Side-chain replacements in an antibody Fv against a Streptomyces acyl carrier protein

The target is an acyl carrier protein from Streptomyces, one of a family of small proteins that carry growing acyl chains between enzymes. The site addressed by the antibody spans parts of its helices and the adjoining loops.

Target sequence: MDATNRDVVSKAIGQYISENFLDGSDVSELAPDTPLVEWGVLSSMNTSLLLAYIQSDLGVAVPPTHLTARNFADLDAITDLVHTLATEAA

Starting Fv: VH: QVQLQQSGDDLVKPGASVKLSCKASGYTFTSRAMDWIKQRPGQGLEWIGRINPKNGETYYNEIFKGKATLTVDISSSTAYIQLSSLSSEDSAVYFCARALGKGGILDYWGQGTSVTVSS VL: DIQMTQSPASLSASVGETVTITCRTSGDLENDVAWYQQKQGKSPQLLVYNALLLEDGVPSRFSGSGSVTQYTLKISSLQPEDFGNYYCQHTNRYSSTFGGGTKVEIK

Co-folded model of the target and the binder:
Amino acid sequence: MDATNRDVVSKAIGQYISENFLDGSDVSELAPDTPLVEWGVLSSMNTSLLLAYIQSDLGVAVPPTHLTARNFADLDAITDLVHTLATEAA
Amino acid sequence: QVQLQQSGDDLVKPGASVKLSCKASGYTFTSRAMDWIKQRPGQGLEWIGRINPKNGETYYNEIFKGKATLTVDISSSTAYIQLSSLSSEDSAVYFCARALGKGGILDYWGQGTSVTVSS
Amino acid sequence: DIQMTQSPASLSASVGETVTITCRTSGDLENDVAWYQQKQGKSPQLLVYNALLLEDGVPSRFSGSGSVTQYTLKISSLQPEDFGNYYCQHTNRYSSTFGGGTKVEIK
């Protein structure tokens, strides 16, 4: 999977969240600016699963210093983080 | 700016009741649950309960059932805790705190209200 | 009833050292974990939520880790302003439990 292509990253992460984390949340359909923690999409477990997915399927390890409220606020923020890290590693 | 302004400190007699308030501003009051937390002098944090202002649902730590009653007034954006049958063990600082998401993580805290139960 | 065991109850460290605080829980897949700092005479402040995510304005020397039954707060390069009490919280929609607290003292 080409993590240096932002549209690829956004689609992959967005599909993963939509397929796995929307049950039990206040969200029925994910938008790029949907507040993930506030609306119950991300929890402690779901955040760990998301990081594992990003590493295993997108090949991007997110450093602890980048695990911030701002970087994980919504799909756009996560996409920007992952894309930036992927392009810096390339 | 999110703010949780709590009522002033109280000195109360054993056996009485007290009602503490927590006025919220800077966000939609009904969008987030409100938690109450007790801290005795020199002690740790003890969760009392949670109220969902949208529908009035409450959840209590079992040890505070019968002691604490949580209510809200949506029109004034104010949460309340009533403590009944006060004893010296109820002397503490009481915090309100706003919940984040479904999990009850507390992103904003009031300044605390000190309740002193005089003997 | 969720049991939370926070350790150590207190620690002393020098400025520049790295310290680690641990919380263990009986385990619940639906639970969230947060960490709070409380300075003397003040309200607690959220440091880490969802076990991993730093709240805005929290210095990057703080980090959260762990999953399922064991969670860790790490403070790298301890600063004088970091002394105080630290609490973990294990919570879900219906209930919450705080750890017993850790007093961090600067040597």
């Amino acid at each position: 999977m080409d993590a240096t292509n932002r549209d690829v990253v956004s689609k992959a992460i967005g599909q993963y969240i939509s397929e796995n984390f929307l049950d039990g949340s206040d969200v029925s359909e994910l938008a790029p600016d949907t507040p993930l923690v506030e609306w119950g999409v991300l929890s402690s477990m779901n955040t760990s699963l998301l990081l594992a997915y990003i590493q295993s399927d997108l090949g991007v390890a997110v450093p602890p210093t980048h695990l911030t409220a701002r970087n994980f606020a919504d799909l756009d923020a996560i996409t920007d983080l992952v894309h930036t890290l992927a392009t810096e590693a390339a | 700016q999110v703010q949780l302004q709590q009522s002033g400190d109280d000195l109360v007699k054993p056996g009485a009741s007290v009602k503490l308030s927590c006025k919220a501003s800077g966000y939609t009051f009904t969008s987030r649950a409100m938690d109450w937390i007790k801290q005795r002098p020199g002690q740790g944090l003890e969760w009392i309960g949670r109220i969902n202002p949208k529908n009035g649902e409450t959840y209590y730590n079992e040890i505070f059932k019968g002691k604490a009653t949580l209510t809200v007034d949506i029109s004034s954006s104010t949460a309340y805790i009533q403590l009944s049958s006060l004893s010296s063990e109820d002397s503490a600082v009481y915090f309100c705190a706003r919940a984040l998401g479904k999990g009850g993580i507390l992103d904003y805290w009031g300044q605390g209200t000190s309740v002193t139960v005089s003997s | 009833d969720i049991q939370m065991t926070q350790s150590p109850a207190s620690l002393s460290a020098s400025v520049g050292e790295t310290v680690t605080i641990t919380c263990r829980t009986s385990g619940d897949l639906e639970n969230d974990v947060a960490w709070y700092q409380q300075k003397q005479g003040k309200s607690p402040q959220l440091l880490v939520y969802n076990a991993l995510l730093l709240e805005d304005g929290v210095p990057s020397r703080f980090s959260g880790s762990g999953s399922v039954t064991q969670y860790t707060l790490k403070i790298s390069s301890l600063q004088p302003e970091d002394f105080g009490n630290y609490y973990c919280q294990h919570t879900n929609r219906y209930s919450s439990t705080f750890g017993g607290g850790t007093k961090v003292e600067i040597k």

Numbering is sequential along each chain and follows no antibody convention. Antibody residues are marked heavy or light, and unmarked residues belong to the target. The site includes acidic D26 and E38, a polar stretch around S43, S44 and T47, and a largely nonpolar patch of V37, L67, A69 and F72. At the start, the heavy chain meets the acidic residues and the light chain covers most of the rest. All structures and changes in binding described here are computed predictions, not measurements. Each mutant is compared with its parent, the best design up to that point.

(1) Light L53F is predicted to bind worse than the starting design. In CDR-L2, the leucine rests against T47, L67 and F72. Phenylalanine keeps these neighbours and adds V37 and T68, while light L52 reaches S44. However, heavy R32 loses its packing against E38, heavy L100 leaves V37, and the backbone of light V33 no longer hydrogen-bonds to S44. The larger ring seems to fit at the expense of the wider interface, and it is not kept.

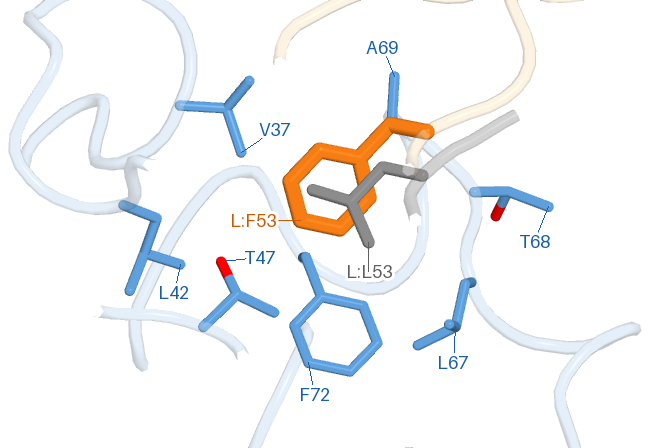
Light L53F, with the old side chain in gray, the new one in orange and target residues including V37, T47, L67 and F72 in blue. The close-ups each come from a single predicted structure, whose polar contacts are dashed; the discussion ignores those that don't recur across predictions.

(2) With heavy G103L, the modelled interaction gets stronger. This CDR-H3 glycine has no lasting contact with the target, whereas leucine just grazes S43; light N50 meanwhile loses its packing against S44. These small changes hardly explain the gain, though replacing a flexible glycine may steady the loop. This mutant becomes the parent.

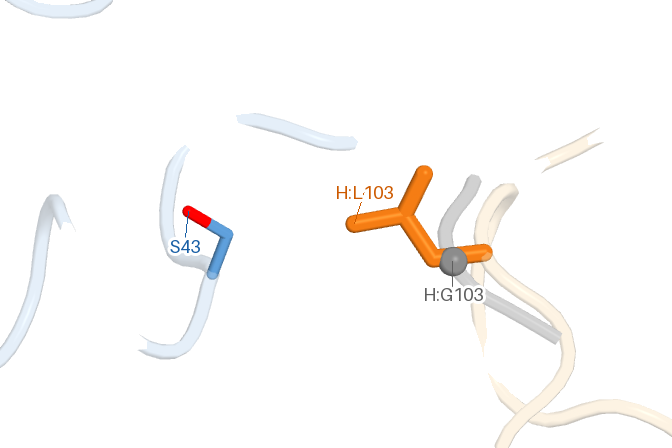
Heavy G103L beside target S43.

(3) Light L53I is predicted to bind far worse. The parent's leucine lies against T47, L67 and F72, but the mutant cannot be placed reliably on the target, so its contacts are unknown. Isoleucine is the same size and branches closer to the backbone, which may be awkward in this particular parent. The leucine stays.

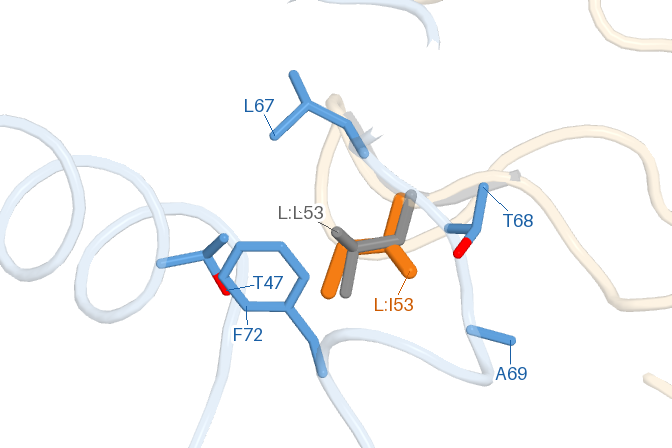
Light L53I laid onto the parent's pose, with target T47, L67, T68, A69 and F72.

(4) Light N50S + L52Y + L53M makes the modelled interaction much weaker. In the parent's CDR-L2, light N50 sits against S43 and hydrogen-bonds to T47, light L52 skims T47, S48, L51 and L67, and light L53 occupies the nonpolar patch. No dependable complex emerges. Serine may be too short to stand in for asparagine, but the replacements cannot be judged separately, and none is kept.

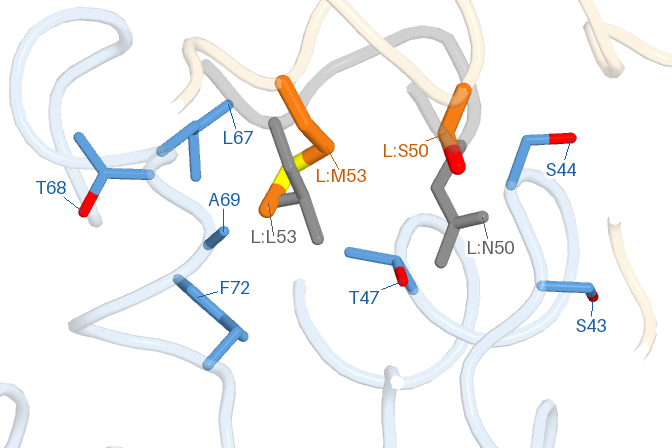
Light L53M and N50S, with target residues including S43, T47, L67 and F72.

(5) Heavy K102R + light D32Y + light V33S + light N50W is predicted to bind far worse and is set aside. In the parent, heavy K102 forms a salt bridge with D26, light D32 and the backbone of light V33 hydrogen-bond to S44, and light N50 bonds to T47. The mutant's placement is uncertain. Arginine preserves the positive charge, so crowding of the polar stretch by the new aromatic rings is a plausible, unproven cause.

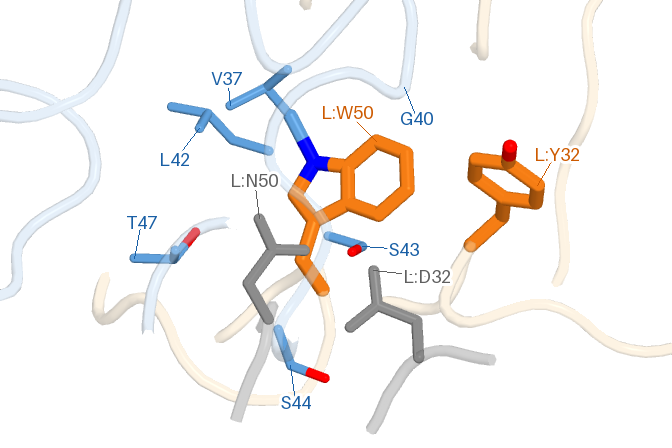
Light N50W and D32Y, with target residues including L42, S43, S44 and T47.

(6) For heavy R32Y + light Y49M + light L52N + light L54Y, the modelled interaction gets much weaker. Heavy R32 in CDR-H1 pairs with E38, a salt bridge that tyrosine cannot form. Framework residue light Y49 covers V37 and A69, light L52 makes only glancing contact, and light L54 lies against T68 while bonding backbone to backbone with L67 and A69. Without a trustworthy mutant structure, the loss cannot be traced to any one of these. The parent is unchanged.

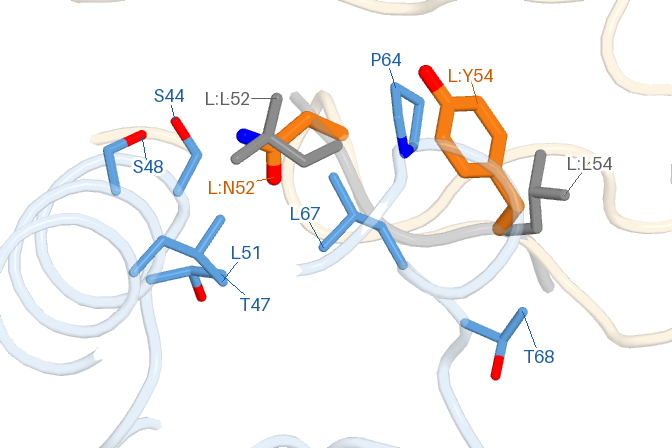
Light L54Y and L52N, with target residues including S48, L51, L67 and T68.

(7) Light V33H is predicted to bind about as well as the parent. Valine and histidine make the same hydrogen bond from the CDR-L1 backbone to S44, which probably explains why the side chain matters little here. Light L52 settles against T47 without evident benefit, and the replacement is not adopted.

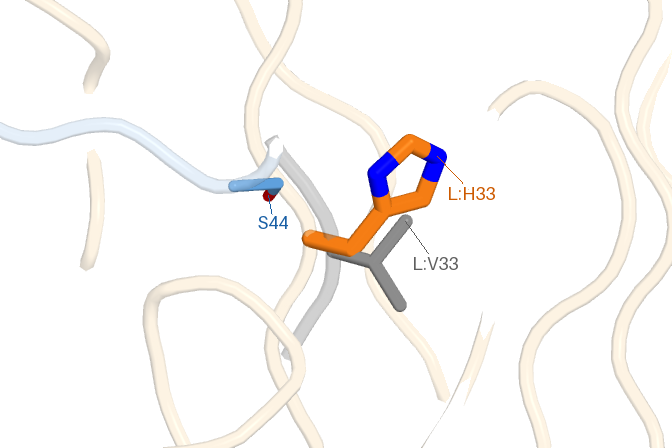
Light V33H beside target S44.

(8) Light Y49I + A51N + D56W leaves the modelled interaction essentially unchanged. Isoleucine covers V37 and A69 as tyrosine does, and asparagine, like alanine, only brushes S44. Tryptophan leans on R70, which the aspartate scarcely reaches. Light L52 also gains contact with T47 and S48, and light S60 with T65. The broader contact brings no predicted advantage, so the parent stands.

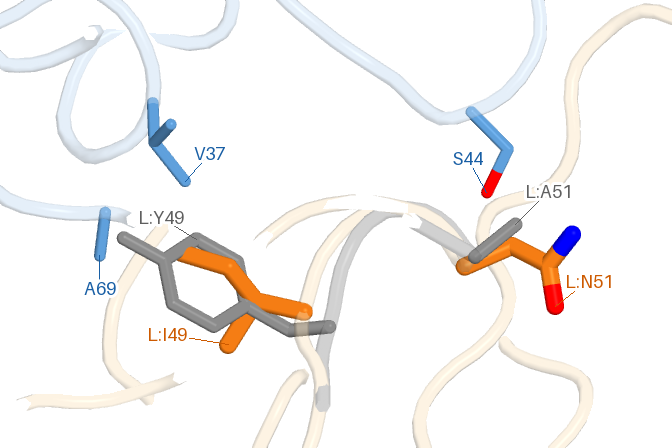
Light Y49I and A51N, with target V37, S44 and A69.

(9) Heavy R32Y + light D32L + light L53I + light D56E is predicted to bind much worse. It removes the charge that pairs with E38 and a side chain that hydrogen-bonds to S44, and it lengthens the acid near A69 and R70. No reliable arrangement is found. Light L53I alone is very damaging in this parent and could account for the result. Nothing is carried forward.

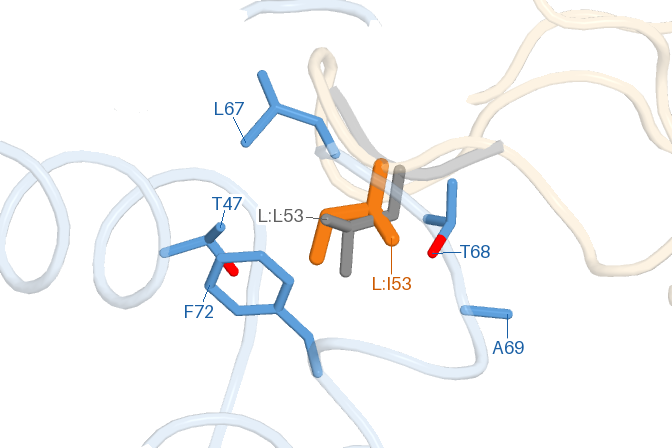
Light L53I in this mutant, overlaid on the parent's pose, with target T47, L67, T68, A69 and F72.

(10) With light D32S, predicted binding stays about level. The aspartate's hydrogen bond to S44 gives way to a faint touch from serine, and light N50 loses its bond to T47. In exchange, the backbone of light N31 bonds to that of S44, and light N50 moves against S44. Gains and losses appear to cancel, and the parent is retained.

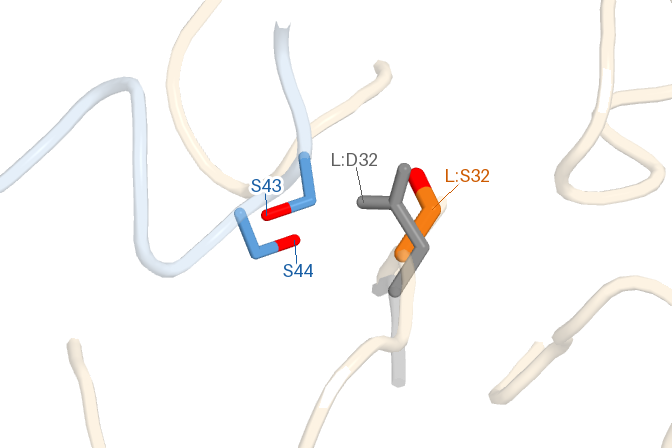
Light D32S beside target S43 and S44.

(11) Heavy G101H + light L29M + light N50M + light A51H weakens the modelled interaction greatly. In the parent, heavy G101 lies at the edge of V37 and E38, light A51 just reaches S44, and light L29 rests on M45. Histidines may crowd the two small positions, and methionine cannot reproduce the hydrogen bond from light N50 to T47. The mutant gives no credible complex in which to check either idea, and it is dropped.

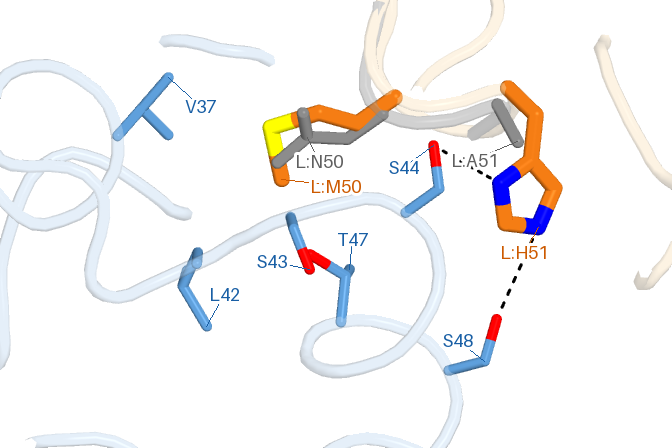
Light N50M and A51H, with target residues including S43, S44, T47 and S48.

(12) Heavy R32Y + light L52Y + light L53V is predicted to bind far worse. It gives up the salt bridge to E38, puts a ring where leucine skims the helix around S48, and shortens the side chain facing T47, L67 and F72. Any of these could contribute, and the new contacts cannot be established. The parent remains in place.

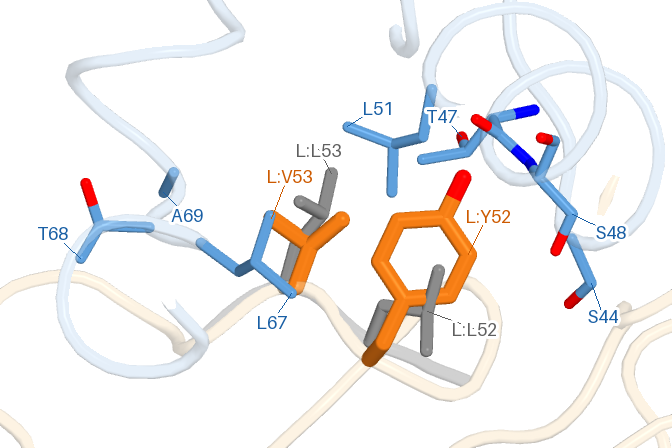
Light L53V and L52Y laid onto the parent's pose, with target residues including T47, S48, L51 and L67.

(13) With light L29E + N31G + D32S, the modelled interaction gets much stronger. Leucine's contact with M45 is lost, and the glutamate finds no steady partner. Glycine bonds backbone to backbone with S44, where asparagine only brushes S43 and S44. Serine gives up the aspartate's bond to S44, and light N50 closes against that residue. Light D32S alone produces a similar backbone bond without a gain, so that bond is not a full explanation. Glycine may let CDR-L1 adopt this arrangement with less strain, but its effect is not separated from that of the glutamate. All three replacements pass into the new parent.

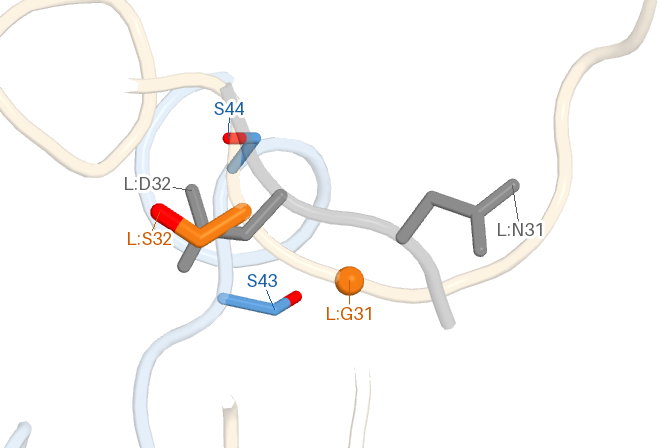
Light N31G and D32S beside target S43 and S44.

(14) Light L53I, made in the new parent, is predicted to bind about equally well. Isoleucine keeps the leucine's contacts with T47, L67, T68 and F72 and adds A69. Heavy L100 gains E38 and light E30 hydrogen-bonds to S43, while light L54 loses T68. The contrast with mutant 3 suggests that the altered CDR-L1 makes the interface more tolerant at this position. The replacement is not taken up here.

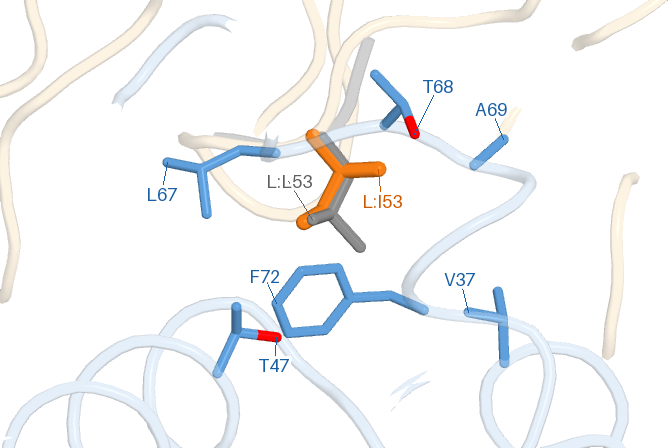
Light L53I, with target V37, T47, L67, T68, A69 and F72.

(15) Heavy N52D + heavy A99I + light L53I + light T91G is predicted to bind better, and all four replacements are kept. Light I53 again adds A69, heavy L100 gains E38 and light L54 loses T68; heavy K102 now also lies against G40. The other replaced positions, in CDR-H2, CDR-H3 and CDR-L3, have no steady target contact before or after. Since light L53I alone is neutral in this parent, the gain probably involves one or more of them, perhaps through loop shape.

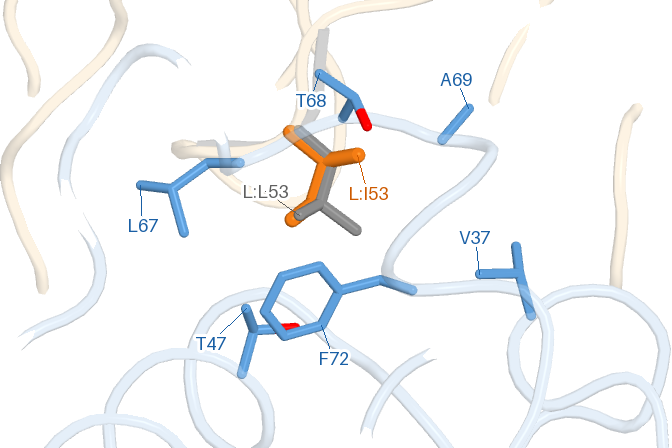
Light L53I in the combined mutant, with target V37, T47, L67, T68, A69 and F72.

Mutant 15 is the best design overall. It carries heavy N52D + A99I + G103L and light L29E + N31G + D32S + L53I + T91G, has a confidently modelled interface, and is predicted to bind far better than the starting Fv.

Final Fv: VH: QVQLQQSGDDLVKPGASVKLSCKASGYTFTSRAMDWIKQRPGQGLEWIGRIDPKNGETYYNEIFKGKATLTVDISSSTAYIQLSSLSSEDSAVYFCARILGKLGILDYWGQGTSVTVSS VL: DIQMTQSPASLSASVGETVTITCRTSGDEEGSVAWYQQKQGKSPQLLVYNALILEDGVPSRFSGSGSVTQYTLKISSLQPEDFGNYYCQHGNRYSSTFGGGTKVEIK

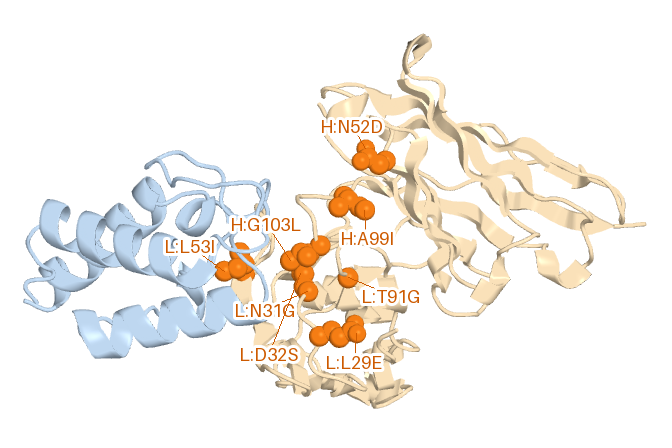
The final complex, with the target in pale blue, the antibody in pale orange and side chains that differ from the start as orange spheres.

Against this target, the predictions favor an interface built on backbone hydrogen bonds, from light G31, V33 and A51 to S44 and from light L54 to L67 and A69. Around S43 and S44 they favor compact residues: asparagine at light 50, and glycine and serine at light 31 and 32, in combination with glutamate at light 29. The nonpolar patch suits a hydrophobic side chain at light 49 and a medium aliphatic one at light 53, with isoleucine tolerated only after CDR-L1 is altered. In CDR-H3, the favored design has heavy L100 against V37 and E38, positively charged heavy K102 paired with D26, and leucine in place of glycine at heavy 103.

The predictions argue against phenylalanine at light 53. They also caution against replacing light N50, placing bulky residues at light 32 or putting tyrosine at heavy 32 or light 52, although that evidence comes only from combined replacements. Added contact alone does not reliably improve predicted binding, and the effect of a replacement can depend on the loops around it.